Researcher: The target is a bacterial SPOR domain-containing protein: MELYYVSVNAQKTGEHEVHTWLCASMPNVSNRLLVGSFDNCKDALKAAKKIYAQVDGCARCCPECNKR

The starting design is an 80-residue minibinder: GMSAAEEAADREEMIRFMRRQSELFDEAMRSRSKKEAIEVIRRIIEFNRRKRAEAPSEEMREAYADLIAAHERLLRRLSQ

Folding the sequences together gives this model.
């Protein structure tokens, strides 16, 4: 069970990244949205997809959910 | 249902609200103010419940419900 955020700013390819709360690559506080508490990044991505059409997991903190 | 423009405006309102609450939550957690963090999460839940009740489509209602559930899980954890 971890706390997840989604980046307000899209990657160049259009995806908004999902991060766990201690991620070294976490956006600044003004550039992220608290998505909630989830058991895994796939559930966090499902919820973040309701905010943004394109989402992906951060390669550092959510590698199993990163499509790149 | 909503038009594409109305959906975009609704989403922008939600993002603006959530962005501000996320900042307040992070500040409360950094200052170790559990009470403040809980209050922020309750406001997020209430906002999304209102948006869900007003949503004109099942897709939008489900989206708000998913966010509500995610924050209710967090609220339960913070309240232990």

Where do they meet?

Modeller: Binder helices 1 and 3 lie across the target strand running from Arg32 to Phe38. They also reach target Leu3 and Tyr5, nearby loops, and a target helix carrying Lys50 and Ile51. All the structures and binding effects here are computed predictions, not measurements.

Researcher: What happens with the binder mutations Arg11 to Tyr and Phe25 to Tyr?

Modeller: Both are in helix 1, where Arg11 grazes target Lys50 and Ile51, and Phe25 rests against target Leu3 and Leu34. The variant ranks far worse, with no reliable binding pose. A hydroxyl may be costly to bury between leucines, though either mutation could be responsible.

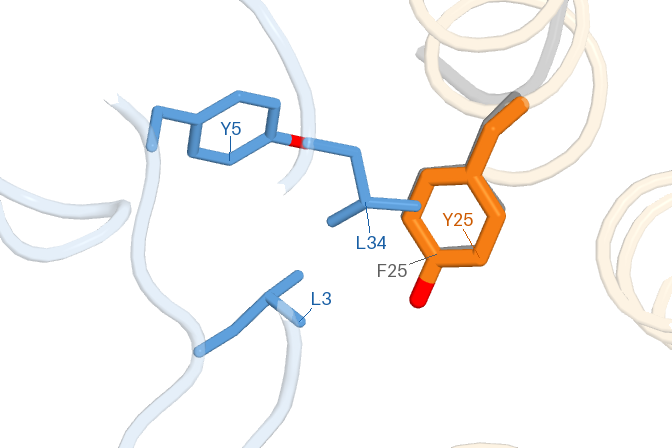
Binder Phe25 to Tyr is shown near target Leu3, Tyr5 and Leu34, with the old side chain gray, the new one orange and target residues blue. In every panel, a dashed line is a polar contact in that particular model; the text follows the consensus of the predictions, so the two can differ.

Researcher: And Asp26 to Glu with Leu74 to Phe?

Modeller: Asp26, in helix 1, hydrogen-bonds to target Tyr5, touches target Val29 and forms a salt bridge with target Arg32. Leu74, in helix 3, covers target Leu3 and Leu34. The modelled interaction gets much weaker, and the binder's placement becomes uncertain. Both mutations preserve chemical character, so the extra size may be the trouble.

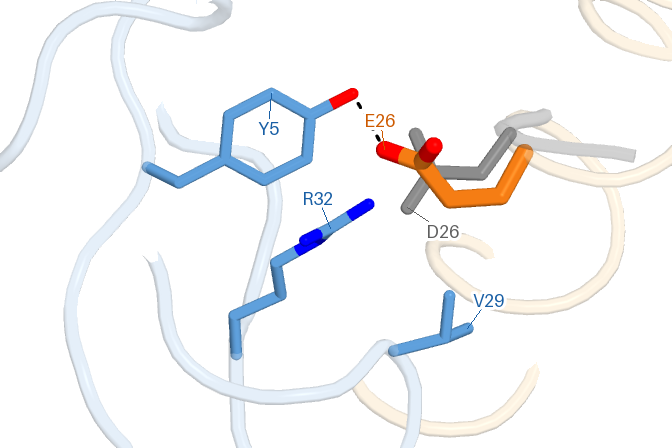
Binder Asp26 to Glu is shown with target Tyr5, Val29 and Arg32.

Researcher: What about Arg11 to Asn with Ala70 to Leu?

Modeller: Arg11 is peripheral, while Ala70, in helix 3, sits against target Phe38 and makes a backbone-to-backbone hydrogen bond with target Ser37. This pair is computed to be very unfavorable, and no convincing complex emerges. That bond brings the main chains close, probably leaving too little room for leucine.

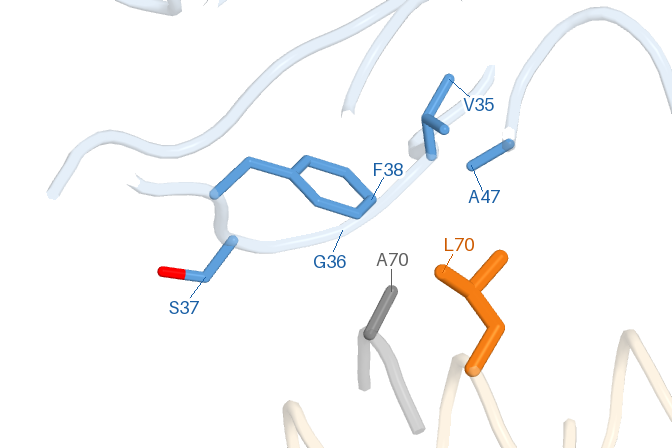
Binder Ala70 to Leu is shown with target Val35 through Phe38 and Ala47.

Researcher: How do Glu23 to His and Asp26 to Leu fare?

Modeller: Glu23, in helix 1, touches target Ser30, and Asp26 bonds to target Tyr5 and Arg32. The variant ranks far worse than the start. His23 meets target Val29, Leu26 lies against target Tyr5, Val29 and Arg32, and binder Met18 reaches target Leu33. Leucine cannot supply the hydrogen bond or salt bridge, and nonpolar contact seems a poor substitute.

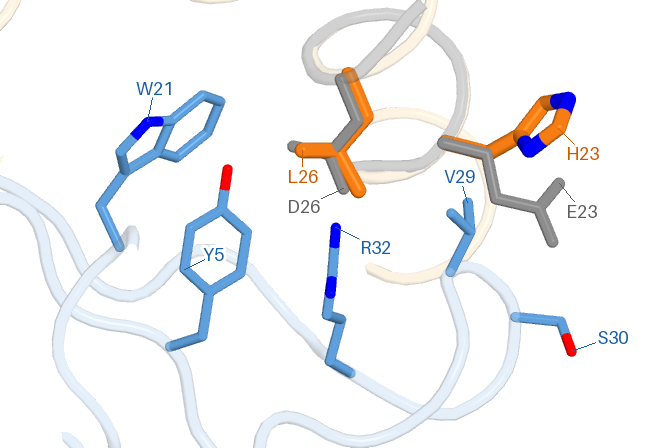
Binder Asp26 to Leu and Glu23 to His appear with target Tyr5, Val29, Ser30 and Arg32.

Researcher: And Asp26 to Gly with Ala70 to Leu?

Modeller: These replace the partner of target Tyr5 and Arg32 and the small residue beside target Ser37 and Phe38. The modelled interaction is much weaker, without a dependable pose. Lost polar bonds and crowding could both contribute.

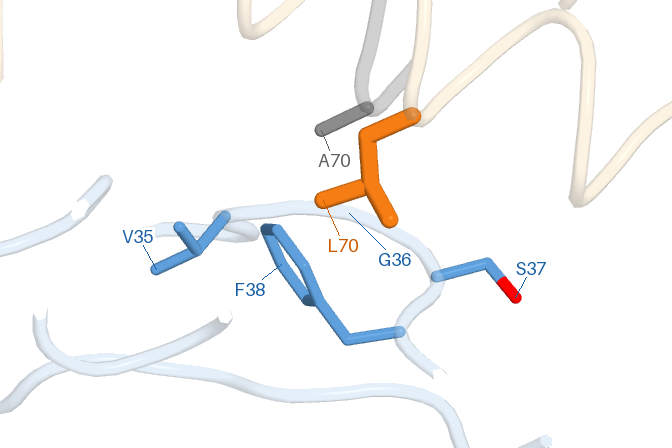
Binder Ala70 to Leu, overlaid on the earlier design's pose, appears beside target Val35 through Phe38.

Researcher: What of Arg11 to Tyr, Glu23 to His, Asp26 to Pro and Arg73 to Tyr together?

Modeller: The first three face target Lys50, Ser30 and Tyr5, respectively. Arg73, in helix 3, touches target Met1 and hydrogen-bonds to the backbone of target Ser37. The combination ranks far worse and cannot be placed reliably. Proline cannot make aspartate's bonds and may distort the helix, but the four effects are inseparable.

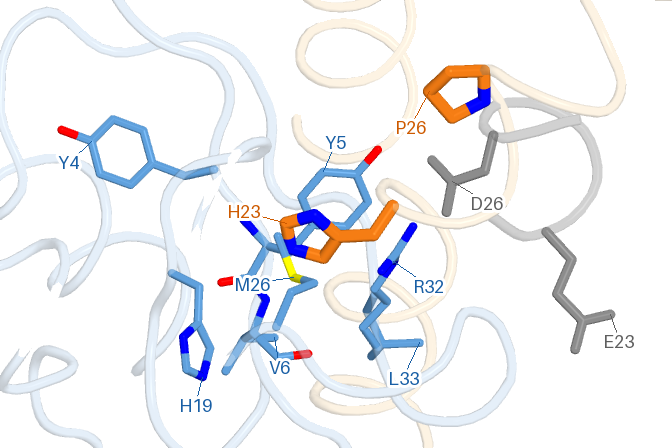
Binder Asp26 to Pro and Glu23 to His, overlaid on the earlier design's pose, appear near target Tyr5, Arg32 and Leu33.

Researcher: And Arg11 to Glu with Ala70 to Thr?

Modeller: Arg11 skims target Lys50 and Ile51, and Ala70 adjoins target Ser37 and Phe38. The computed effect is strongly unfavorable, leaving the pose unresolved. Branched threonine may crowd the strand, although the charge reversal could also matter.

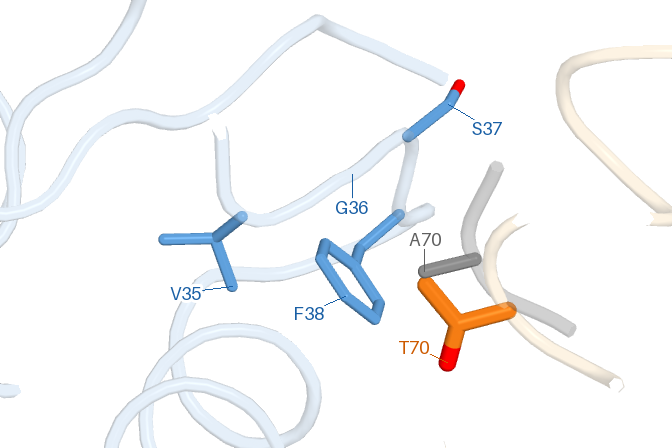
Binder Ala70 to Thr is shown beside target Val35 through Phe38.

Researcher: What if Ala70 to Thr comes with Ile44 to Tyr?

Modeller: Ala70 has those same partners, and Ile44, in helix 2, only brushes target Leu34. This variant ranks far worse. Tyr44 stays marginal, while Thr70 touches target Gly36 and Phe38 but lacks the backbone bond to target Ser37. Binder His71 loses its hold on target Leu34, and binder Arg19 its bond to target Asn31, though binder Met18 gains target Leu33 and Ile51. Threonine plausibly wedges helix 3 off the strand.

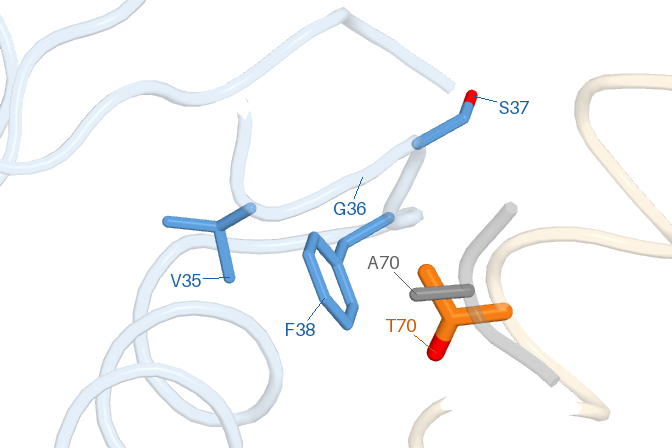
Target Val35, Gly36, Ser37 and Phe38 are drawn with binder Ala70 to Thr.

Researcher: How about Arg19 to Tyr with Ser22 to Lys?

Modeller: In helix 1, Arg19 lies against target Val8 and Leu33, hydrogen-bonding to target Asn31 and the backbone of target Ser30. Ser22 touches target Leu33 and bonds to the backbone of target Leu34. The modelled interaction gets far weaker, with no trustworthy arrangement. Tyrosine probably cannot reproduce arginine's bonds, and lysine may be too long for serine's place.

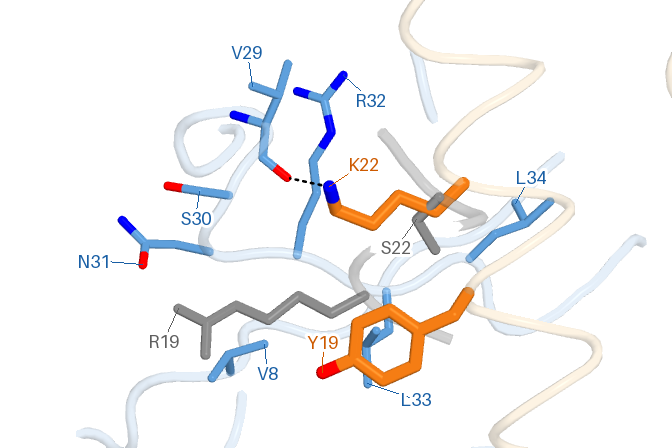
Binder Ser22 to Lys and Arg19 to Tyr appear with target Val8 and Val29 through Leu34.

Researcher: And Arg19 to Met with Ala70 to Leu?

Modeller: Arg19 bonds to the target's Ser30 and Asn31 loop, and Ala70 to target Ser37. The pair is computed to be highly unfavorable, and its pose is uncertain. Methionine lacks arginine's hydrogen-bond donors, but Leu70 alone might account for the drop.

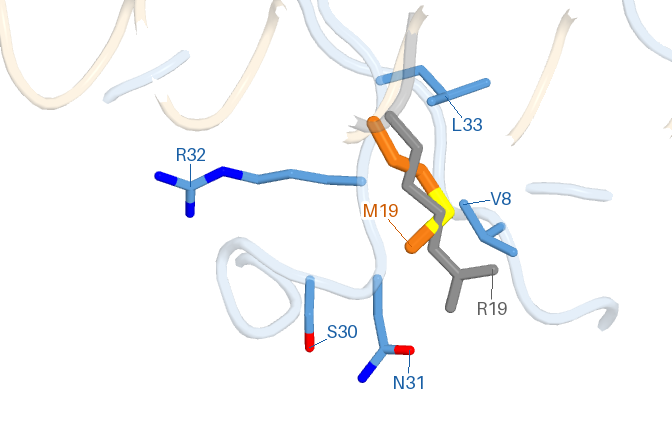
Binder Arg19 to Met is shown with target Val8 and Ser30 through Leu33.

Researcher: What do Ile15 to Trp and Asp66 to Ala do?

Modeller: Ile15, in helix 1, nestles against target Ile51 and Tyr52. Asp66, in helix 3, just reaches target Lys46 and Lys50. The variant ranks far worse, with no clear binding position. Tryptophan may be too bulky, and removing an acid near lysines may cost some attraction.

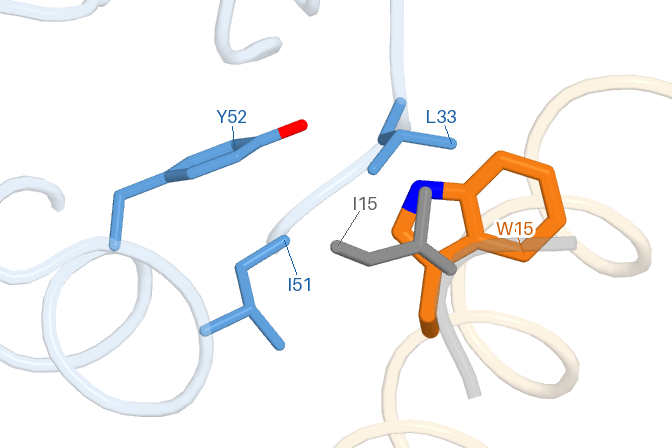
Binder Ile15 to Trp is shown with target Leu33, Ile51 and Tyr52.

Researcher: And Asp26 to Thr with Leu74 to Phe?

Modeller: Asp26 engages target Tyr5 and Arg32, and Leu74 meets target Leu3 and Leu34. The modelled interaction becomes much weaker, with no settled pose, so the start remains the best design so far. Threonine cannot form the salt bridge, and phenylalanine may fit the leucines poorly.

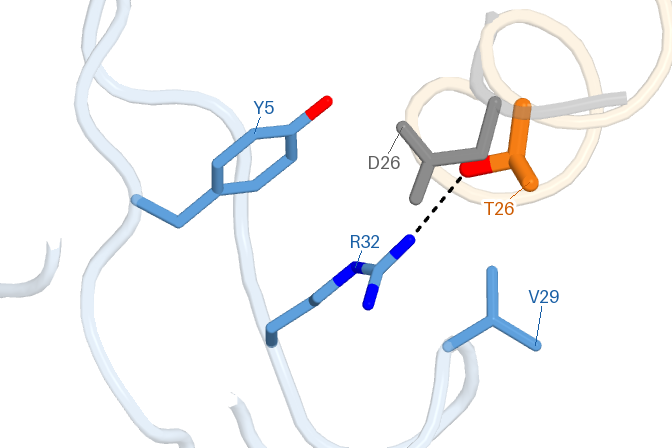
Binder Asp26 to Thr appears with target Tyr5, Val29 and Arg32.

Researcher: What about Ile15 to Val with Ala70 to Gly?

Modeller: Ile15 touches target Ile51 and Tyr52, and Ala70 meets target Ser37 and Phe38. This variant ranks better and becomes the best design so far. Of those partners, Val15 keeps only target Tyr52, and Gly70 only its backbone bond to target Ser37. Binder Asp10 gains a salt bridge with target Lys50, and binder Arg11 touches target Ala53 and bonds to the backbone of target Lys49. Binder Arg19 loses its bond to target Asn31. Smaller residues may let the helices settle closer, though neither mutation can take sole credit.

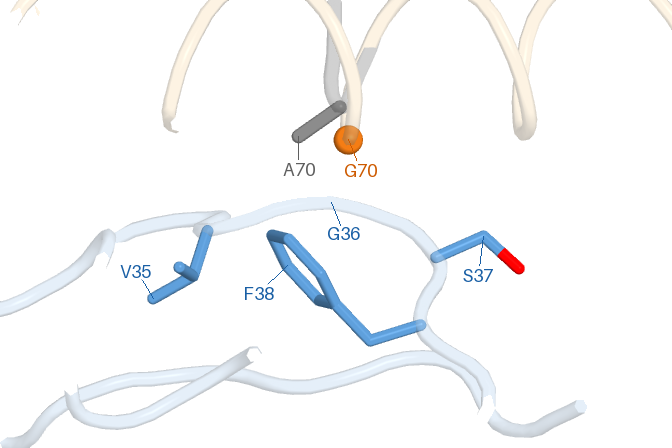
Binder Ala70 to Gly is shown beside target Val35 through Phe38.

Researcher: From there, what about Val15 to Ile and His71 to Asn?

Modeller: Val15 touches target Tyr52. His71, in helix 3, lies against target Leu34 and Val35 and hydrogen-bonds to both backbones. The modelled interaction gets stronger, and both mutations carry forward alongside Gly70. Ile15 touches target Leu33 and Tyr52, while Asn71 keeps just the bond to target Val35. Binder Met14 loses target Ile51, binder Arg19 loses target Val8, and binder Arg73 loses its bond to target Ser37. These contacts do not explain the gain, though a smaller polar residue may suit the strand.

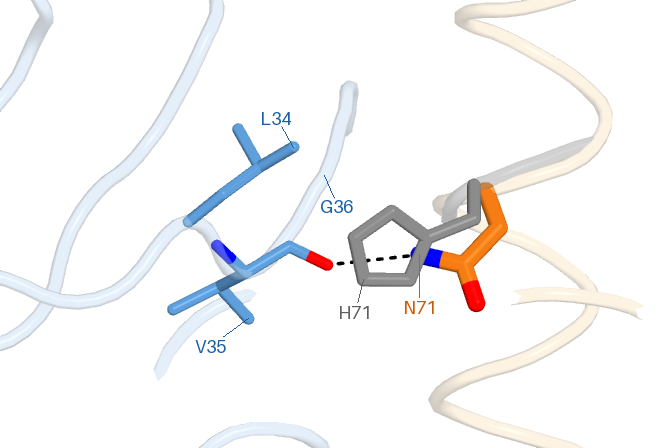
Binder His71 to Asn is shown with target Leu34, Val35 and Gly36.

Researcher: And Ile15 to Val, Asn48 to Tyr, Ala63 to Gly and Arg77 to Glu?

Modeller: Ile15 contacts target Leu33 and Tyr52, and Asn48, in helix 2, has no consistent target partner. In helix 3, Ala63 rests on target Lys50, while Arg77 now only grazes target Met1 and Ser37. The set is computed to be favorable, and all four are kept. Val15 retains both partners, Tyr48 brushes target Ile51, and Gly63 hardly reaches target Lys50. Glu77 lies against target Met1 and hydrogen-bonds to target Ser37. Binder Met14 gains target Lys50 and Ile51, binder Glu23 gains target Ser30, and binder Asp66 stops resting against target Lys46. The new bond and adjusted packing may help, but no mutation is isolated.

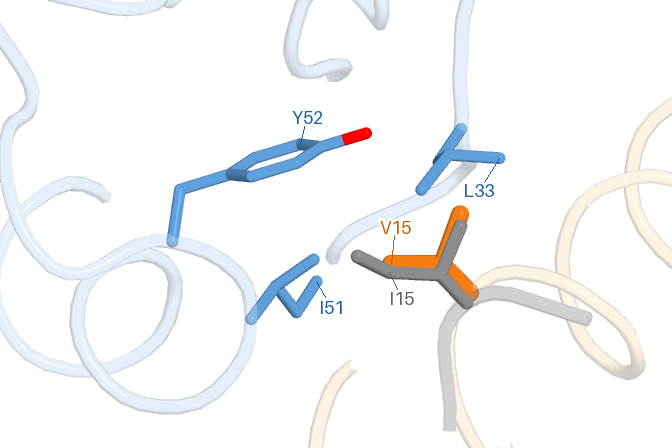
Binder Ile15 to Val is shown with target Leu33, Ile51 and Tyr52.

Researcher: How do Glu23 to Arg and Ile41 to Val compare?

Modeller: Glu23 touches target Val29 and Ser30, and Ile41, in helix 2, skims target Leu34. The variant ranks about level with the best design so far and is not kept. Neither new residue holds a lasting target contact, suggesting that the old ones contribute little.

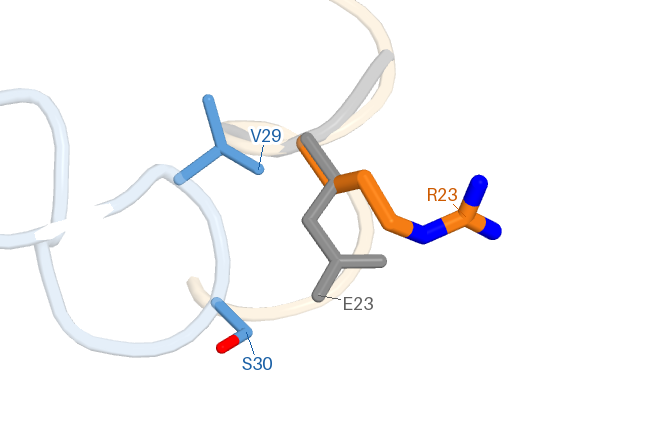
Binder Glu23 to Arg appears with target Val29 and Ser30.

Researcher: And Glu23 to Met with Arg73 to Ser?

Modeller: Glu23 has those same partners. Arg73 lies against target Met1 and Ser37 and forms a salt bridge with target Asp39. The modelled interaction is essentially unchanged, and neither mutation carries forward. Met23 touches target Ser30, Ser73 retains only glancing contact, and binder Glu77 loses target Met1. The salt bridge appears dispensable, perhaps because water competes for it.

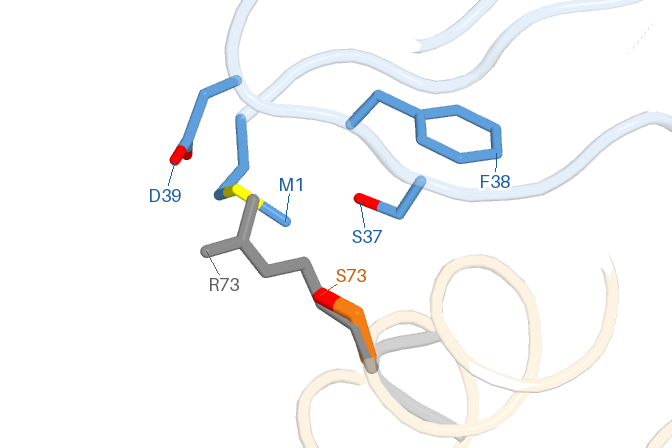
Binder Arg73 to Ser is shown with target Met1, Ser37, Phe38 and Asp39.

Researcher: Which design is best overall?

Modeller: It carries Ile15 to Val, Asn48 to Tyr, Ala63 to Gly, Ala70 to Gly, His71 to Asn and Arg77 to Glu. It ranks far better than the start, with a confidently predicted interface.

Its sequence is: GMSAAEEAADREEMVRFMRRQSELFDEAMRSRSKKEAIEVIRRIIEFYRRKRAEAPSEEMREGYADLIAGNERLLRELSQ

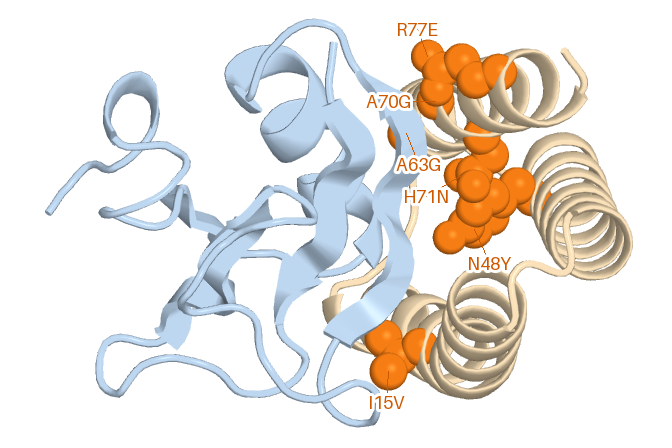
The whole final complex shows the target in pale blue, the binder in pale orange and side chains that differ from the start as orange spheres.

Researcher: What does this target want from a binder?

Modeller: The predictions favor small residues where helix 3 crosses the target strand: binder Gly70 and Asn71 bond to the backbones of target Ser37 and Val35. Around them, nonpolar binder Phe25 and Leu74 cover target Leu3 and Leu34, binder Val15 and Met18 meet target Leu33, and binder Met14 and Leu67 meet target Ile51. Either valine or isoleucine serves at binder position 15.

They also favor keeping binder Asp26 for target Tyr5 and Arg32, and binder Arg11, Arg19 and Ser22 for hydrogen bonds to the target backbone. Acidic binder Asp10, Glu62 and Asp66 complement the target's Lys50 and Lys46. Binder positions 23 and 73 look tolerant in the final design.

The predictions argue against leucine or threonine at binder position 70, replacing binder Asp26 or Arg19, and larger side chains at binder positions 15, 22, 25 and 74. Because every variant combines mutations, each of these preferences remains an inference.